# Mutating a nanobody against a bacterial DUF4123 domain-containing protein

The target, a bacterial DUF4123 domain-containing protein: MTSSSVVTQWQALADGYPQVKSISRPFEGGALSCLISRHQVPALLDLLRRYLQQHGMEIEQLGEGLPDYLVLAQQLQCQGDNFETEFLAPIKLYLQLTADFGGYLLCLQSDHSELLAQVQQLAPTPPMPWESFPELDPDTLGGLQGSLAFWQDYLWGPYWQWLRRSGIPKLGDGELARRWEEYSHWHNGEPELAAEQI

The starting nanobody: QVQLQESGGGLVQAGGSLRLSCAASGTTVSSVAMGWYRQAPGKEREFVAAITRLGITDYADSVKGRFTISRDNAKNTVYLQMNSLKPEDTAVYYCAVSRSPLPFTDEYDYWGQGTQVTVSS

Predicted complex (target, then binder):
Amino acid sequence: MTSSSVVTQWQALADGYPQVKSISRPFEGGALSCLISRHQVPALLDLLRRYLQQHGMEIEQLGEGLPDYLVLAQQLQCQGDNFETEFLAPIKLYLQLTADFGGYLLCLQSDHSELLAQVQQLAPTPPMPWESFPELDPDTLGGLQGSLAFWQDYLWGPYWQWLRRSGIPKLGDGELARRWEEYSHWHNGEPELAAEQI
Amino acid sequence: QVQLQESGGGLVQAGGSLRLSCAASGTTVSSVAMGWYRQAPGKEREFVAAITRLGITDYADSVKGRFTISRDNAKNTVYLQMNSLKPEDTAVYYCAVSRSPLPFTDEYDYWGQGTQVTVSS
Repeated sequence: MTSSSVVTQWQALADGYPQVKSISRPFEGGALSCLISRHQVPALLDLLRRYLQQHGMEIEQLGEGLPDYLVLAQQLQCQGDNFETEFLAPIKLYLQLTADFGGYLLCLQSDHSELLAQVQQLAPTPPMPWESFPELDPDTLGGLQGSLAFWQDYLWGPYWQWLRRSGIPKLGDGELARRWEEYSHWHNGEPELAAEQI
Repeated sequence: QVQLQESGGGLVQAGGSLRLSCAASGTTVSSVAMGWYRQAPGKEREFVAAITRLGITDYADSVKGRFTISRDNAKNTVYLQMNSLKPEDTAVYYCAVSRSPLPFTDEYDYWGQGTQVTVSS
């Protein structure tokens, strides 16, 4: 069955981070999203440019469609918080970067599972919560709404769950890091149940 | 809690126009992916149109050039302008929202109750 082979291709990436999901619009492919720290964006752009070039993208189109990080960062600061580009040949690729939460919200769709696997291997990491919300006291948080709920549900939570696969995560030293670690335990699972593993 | 209210359906003659509205609460329409779906009696629900967080649009082939999705961030509302209506456009039209960061999605988290569009010949 032809659909079985497509599901298997994306299934191999479903347990990685960022999680890849099969998606049918605007084109058939896989898609991932995550929050990525600013310092990793040059490596992301280099990966995408190299992959496109290796698959036959012309250098001129590549330079116009994927500027280097310094140009992209200046454009985001001067022209708005969103960068978007799309290629339909030689491979299909849709990229969106939105400056938010102290980093970039990355959305990437492609019909090439190997490309998405390489993005997972890049190991994108978000800014720490105190970098995303420098004025926020995590001890005051209960039910979440708005941008904070979006960040927790779609950006931070999935990253924390990925980290937790390797043990109890540690975000840094000091009181602020400990408070955000406690926040993360409460908003992403039962810390006392995890701590009682024997 | 996201809630969606569709309005603007009704009876219209073939060749006519209607504009559907989907008013959202509990989310901001500029921060979500939104779509319109329709379901005729005895048929499966089908994709009609979608708009991304950045305003990029996608349409089913059967409605391209006749339907336009748009949004008004100040009113927190998404619209479906339907022109050159045909009897085959008769269906219940549903607005849907995904809070996923992905610009396009096959999975929508919240659905409206629907509004009936009937196109008579």

Residues are numbered sequentially along each chain, not by an antibody scheme. All structures and binding outcomes here were predicted by a model, and none was measured.

The site was a set of target strands bordered by a loop and a helix. In the binder's CDR3, P101, L102 and P103 lay against the strands, R99 reached the helix, and F104 and D106 met the loop. In CDR2, L54 and I56 rested on the strands, while D58 joined framework residue F47 in contacting target R25.

## 1. D58→Y/S100→K/L102→P

For D58→Y/S100→K/L102→P, the predicted binding verdict was strongly unfavorable. Binder D58 had formed a salt bridge with target R25, S100 had grazed target Y154, and L102 had covered target A31, L32 and S33. The mutant could not be placed reliably on the target, so its contacts were unknown, and no single mutation could be blamed. The starting design was kept.

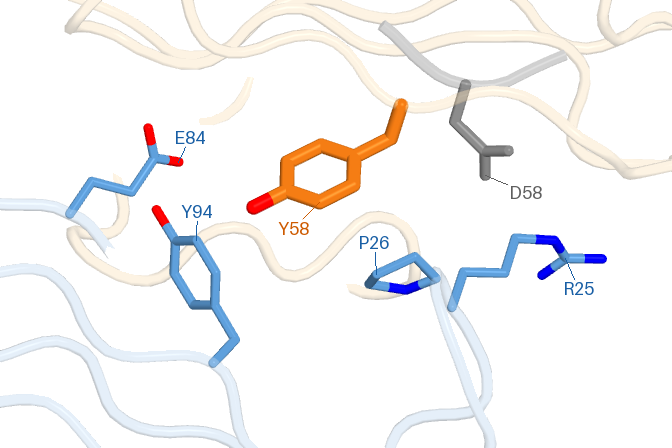
D58→Y is shown with target R25, P26, E84 and Y94, with the old side chain gray, the new one orange and target residues blue. In every panel, a dashed line is a polar contact in that particular model; some don't hold up in repeat predictions, and the text doesn't count them.

## 2. R99→Y

In the R99→Y mutant, the modelled interaction was weakened. Tyrosine kept arginine's contact with target Y154 but lost its salt bridge to target D153. Binder L54 also slipped off target E84, and binder D106 off target I23, suggesting that the rigid ring disturbed the wider fit. Arginine stayed.

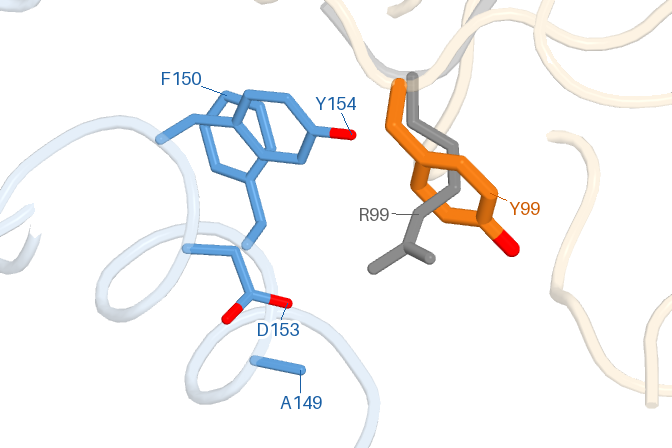
R99→Y is shown with target A149, F150, D153 and Y154.

## 3. D106→F

Introduced into the best design so far, D106→F produced a loss in predicted binding. Aspartate had rested against target I23 and S24, hydrogen bonding to the serine's backbone and side chain. A phenyl ring cannot make those bonds, and it only brushed target R25. A new salt bridge from binder E107 to target K21 apparently did not compensate, and the mutation was dropped.

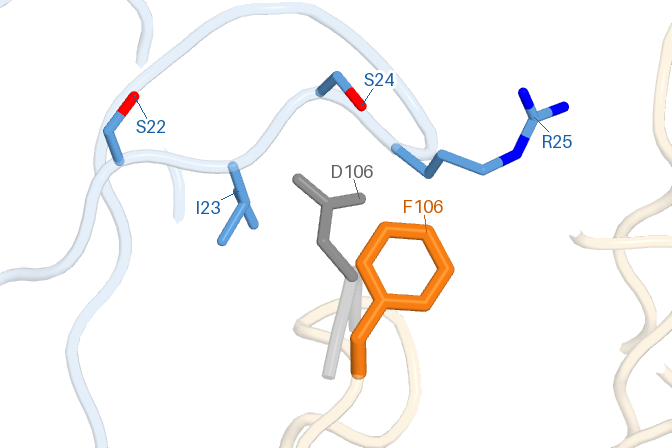
D106→F is shown with target S22, I23, S24 and R25.

## 4. I56→R

Carrying I56→R, the binder was improved in predicted binding. Isoleucine had lain against target E84, whereas arginine formed a salt bridge with target E86 and leaned on target Y94. A long, positive side chain probably suited this acidic patch better than a hydrocarbon did. This mutant became the best design so far.

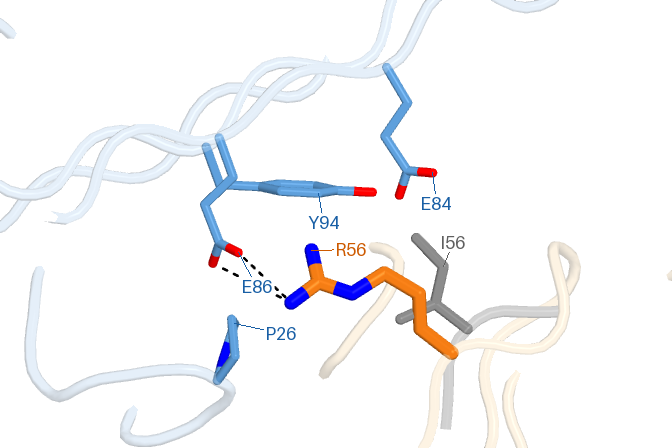
I56→R is shown with target P26, E84, E86 and Y94.

## 5. R53→H/R56→K/Y59→E

Predicted affinity for R53→H/R56→K/Y59→E fell sharply. Binder H53 turned a glancing contact with target Q96 into a hydrogen bond. K56 kept the bridge to target E86 but lost target Y94, and E59 gave up tyrosine's faint contact with target R25. Binder D106 also left target I23. Lost packing may have outweighed the new bond, but the mutations' effects could not be separated. None was kept.

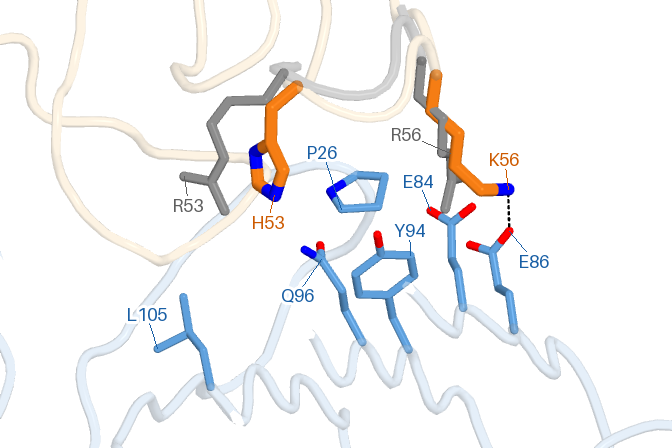
R56→K and R53→H are shown with target P26, E84, E86, Y94, Q96 and L105.

## 6. D58→E/L102→D/P103→R

D58→E/L102→D/P103→R amounted to a large downgrade in predicted binding. Binder D58 had paired with target R25, L102 had covered target A31 through S33, and P103 had sat against target Y94 and C107. No dependable complex emerged for the mutant. Placing charges on this largely nonpolar surface was a plausible cause, though not an isolated one. The set was discarded.

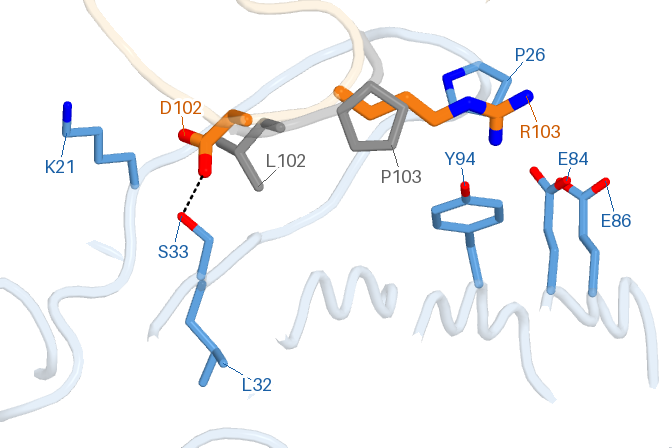
L102→D and P103→R are shown with target K21, P26, L32, S33, E84, E86 and Y94.

## 7. A33→I

For A33→I, the computed binding verdict was favorable. Neither side chain at this CDR1 position held a steady contact with the target. However, binder D58 gained contact with target P26, and binder Y59 gained a backbone hydrogen bond to target R25. The larger residue may have acted indirectly by bracing the neighboring loops. I33 was carried forward alongside R56.

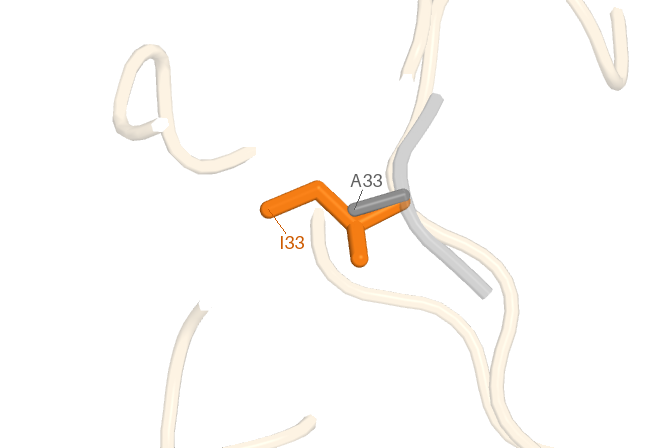
A33→I is shown, with no target residue close enough to draw.

## 8. D106→F

In the D106→F mutant, now made with R56 and I33 present, the modelled interaction was greatly weakened. The ring settled against target R25, replacing the contact with target I23 and the hydrogen bonds to target S24. Binder R56 gained a bridge to target E84, while binder L102 lost target S33. The new contacts seemed a poor exchange, and aspartate stayed.

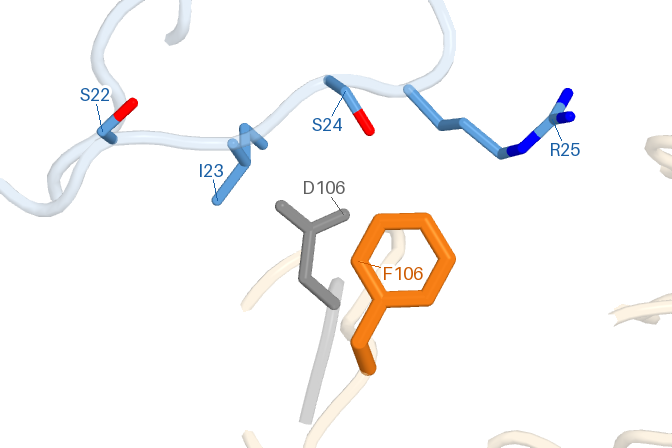
D106→F is shown with target S22, I23, S24 and R25.

## 9. P101→V

Introduced into the best design so far, P101→V produced a large loss in predicted binding. Both residues touched target S33, F150 and Y154, so the contacts did not explain the result. Proline restricts the backbone and may have held CDR3 in a shape that fitted the site. It was retained.

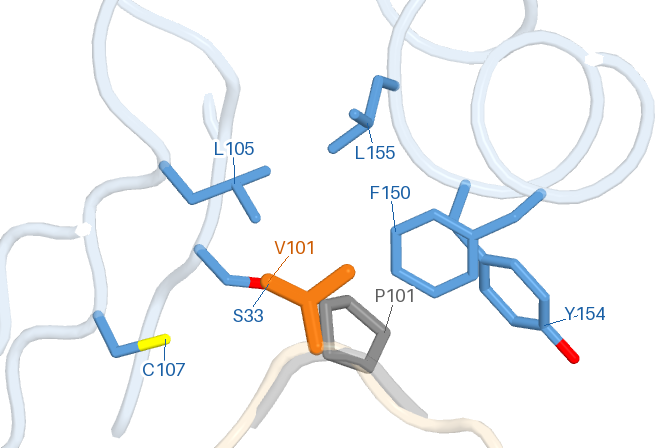
P101→V is shown with target S33, L105, C107, F150, Y154 and L155.

## 10. T52→S/R99→M/T105→E

Carrying T52→S/R99→M/T105→E, the binder was predicted to bind better than the best design so far. Binder position 52 made no lasting target contact before or after. R99 had by now lost its salt bridge, and methionine preserved its packing against target Y154. E105 formed a salt bridge with target K21, where threonine had lacked a steady partner. Binder L102 also shifted from target L32 to target C107.

The new charge pair was a plausible contributor, but no mutant isolated it. All three mutations were carried forward.

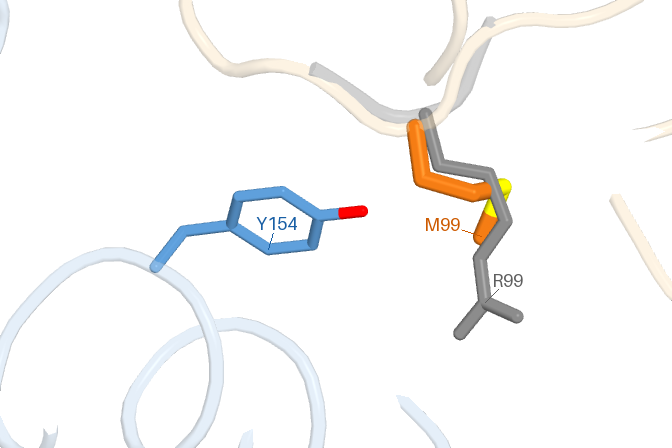
R99→M is shown with target Y154.

## 11. L54→V

Predicted affinity for L54→V stayed about the same. The shorter valine lost target E84 but still reached target N82 and Q96, while binder L102 picked up target K21. The lost contact appeared dispensable, but with no gain, leucine was kept.

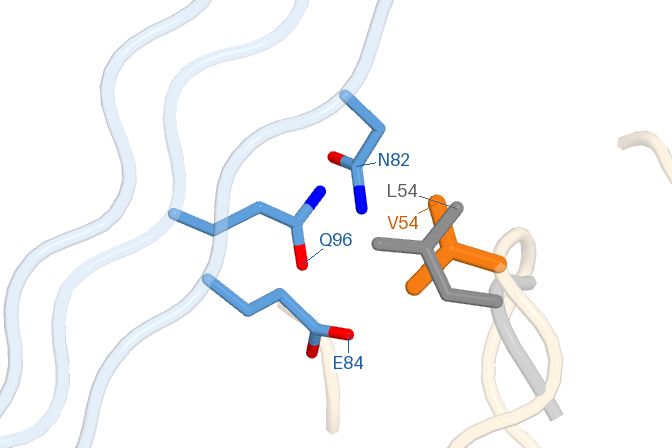
L54→V is shown with target N82, E84 and Q96.

## 12. D58→E

D58→E amounted to a roughly neutral mutation for predicted binding. Aspartate's salt bridge with target R25 gave way to glutamate lying against target R25 and P26. The bridge thus seemed replaceable, at least by another acidic residue that stayed in contact. Aspartate was retained.

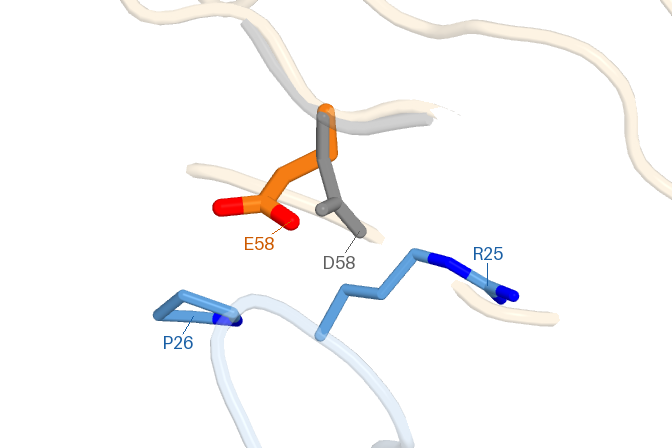
D58→E is shown with target R25 and P26.

## 13. Y59→F

For Y59→F, the predicted binding verdict was about neutral. The backbone hydrogen bond to target R25 faded to a marginal contact, suggesting that neither this bond nor the tyrosine hydroxyl contributed much. The mutation was not adopted.

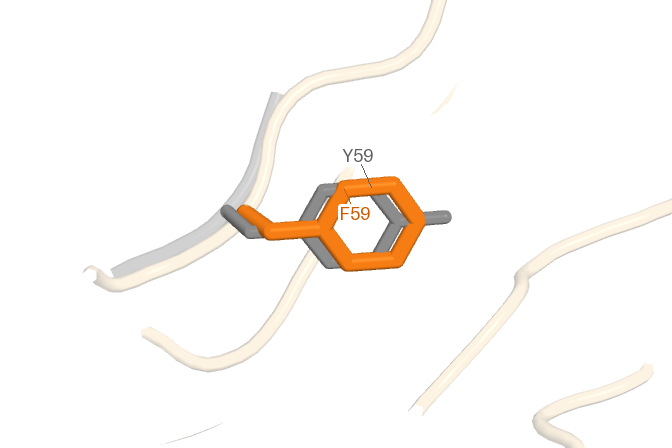
Y59→F is shown, with no target residue close enough to draw.

## 14. D106→G

In the D106→G mutant, the modelled interaction was weakened. Glycine kept none of aspartate's contacts with target I23 and S24, and binder L102 lost target I23 and C107. Since removing the side chain also hurt, bulk alone was unlikely to explain the earlier losses here. Aspartate, which probably anchored the loop, stayed.

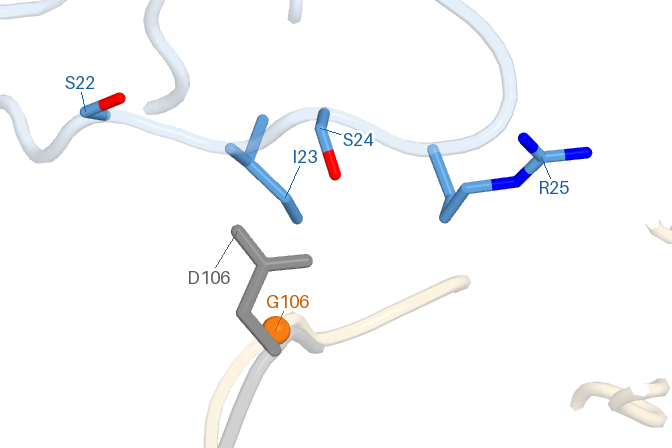
D106→G is shown with target S22, I23, S24 and R25.

## 15. D106→F

Introduced into the best design so far, which now included S52, M99 and E105, D106→F produced a large loss in predicted binding. Phenylalanine again traded target I23 and S24 for target R25. Binder L102 lost target I23, and both L102 and P103 lost target C107, suggesting that the disturbance spread along CDR3. The mutation was rejected.

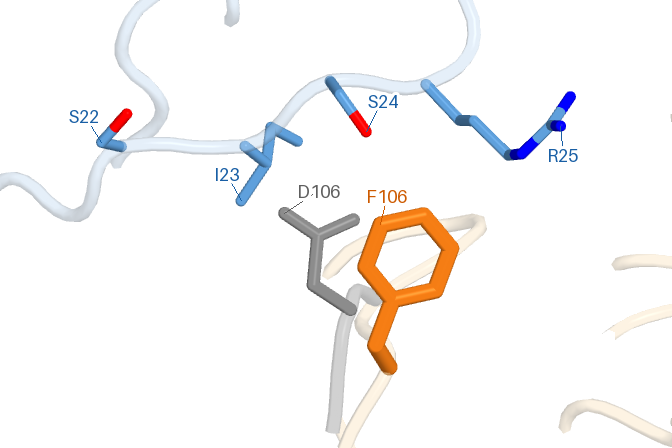
D106→F is shown with target S22, I23, S24 and R25.

## What the target wants from a binder

The best design overall was mutant 10, carrying A33→I/T52→S/I56→R/R99→M/T105→E. Its predicted binding was far better than the starting design's, and its interface was modelled with confidence.

Its sequence: QVQLQESGGGLVQAGGSLRLSCAASGTTVSSVIMGWYRQAPGKEREFVAAISRLGRTDYADSVKGRFTISRDNAKNTVYLQMNSLKPEDTAVYYCAVSMSPLPFEDEYDYWGQGTQVTVSS

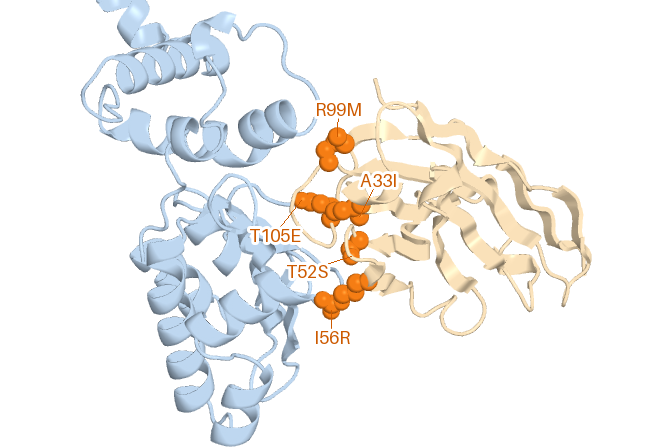
The final complex is shown with the target pale blue, the binder pale orange and side chains that differ from the start as orange spheres.

The predictions favored a nonpolar CDR3 core, with proline at binder position 101 against target S33, L105, F150 and Y154, and binder L102 and P103 on the strands around target C107. Around that core they favored matched polar partners: aspartate at binder 106 to hydrogen bond with target S24, and arginine at binder 56 to reach target E86 and Y94. Isoleucine at binder 33 helped without steady contact. Binder M99 on target Y154 and binder E105 beside target K21 were favored only as a set with binder S52. Conservative changes at binder 54, 58 and 59 were tolerated.

The predictions disfavored phenylalanine or glycine at binder 106, valine at 101 and tyrosine at 99. On the less direct evidence of combined mutations, they also argued against proline at binder 102, charges at 102 and 103, and the R53→H/R56→K/Y59→E set.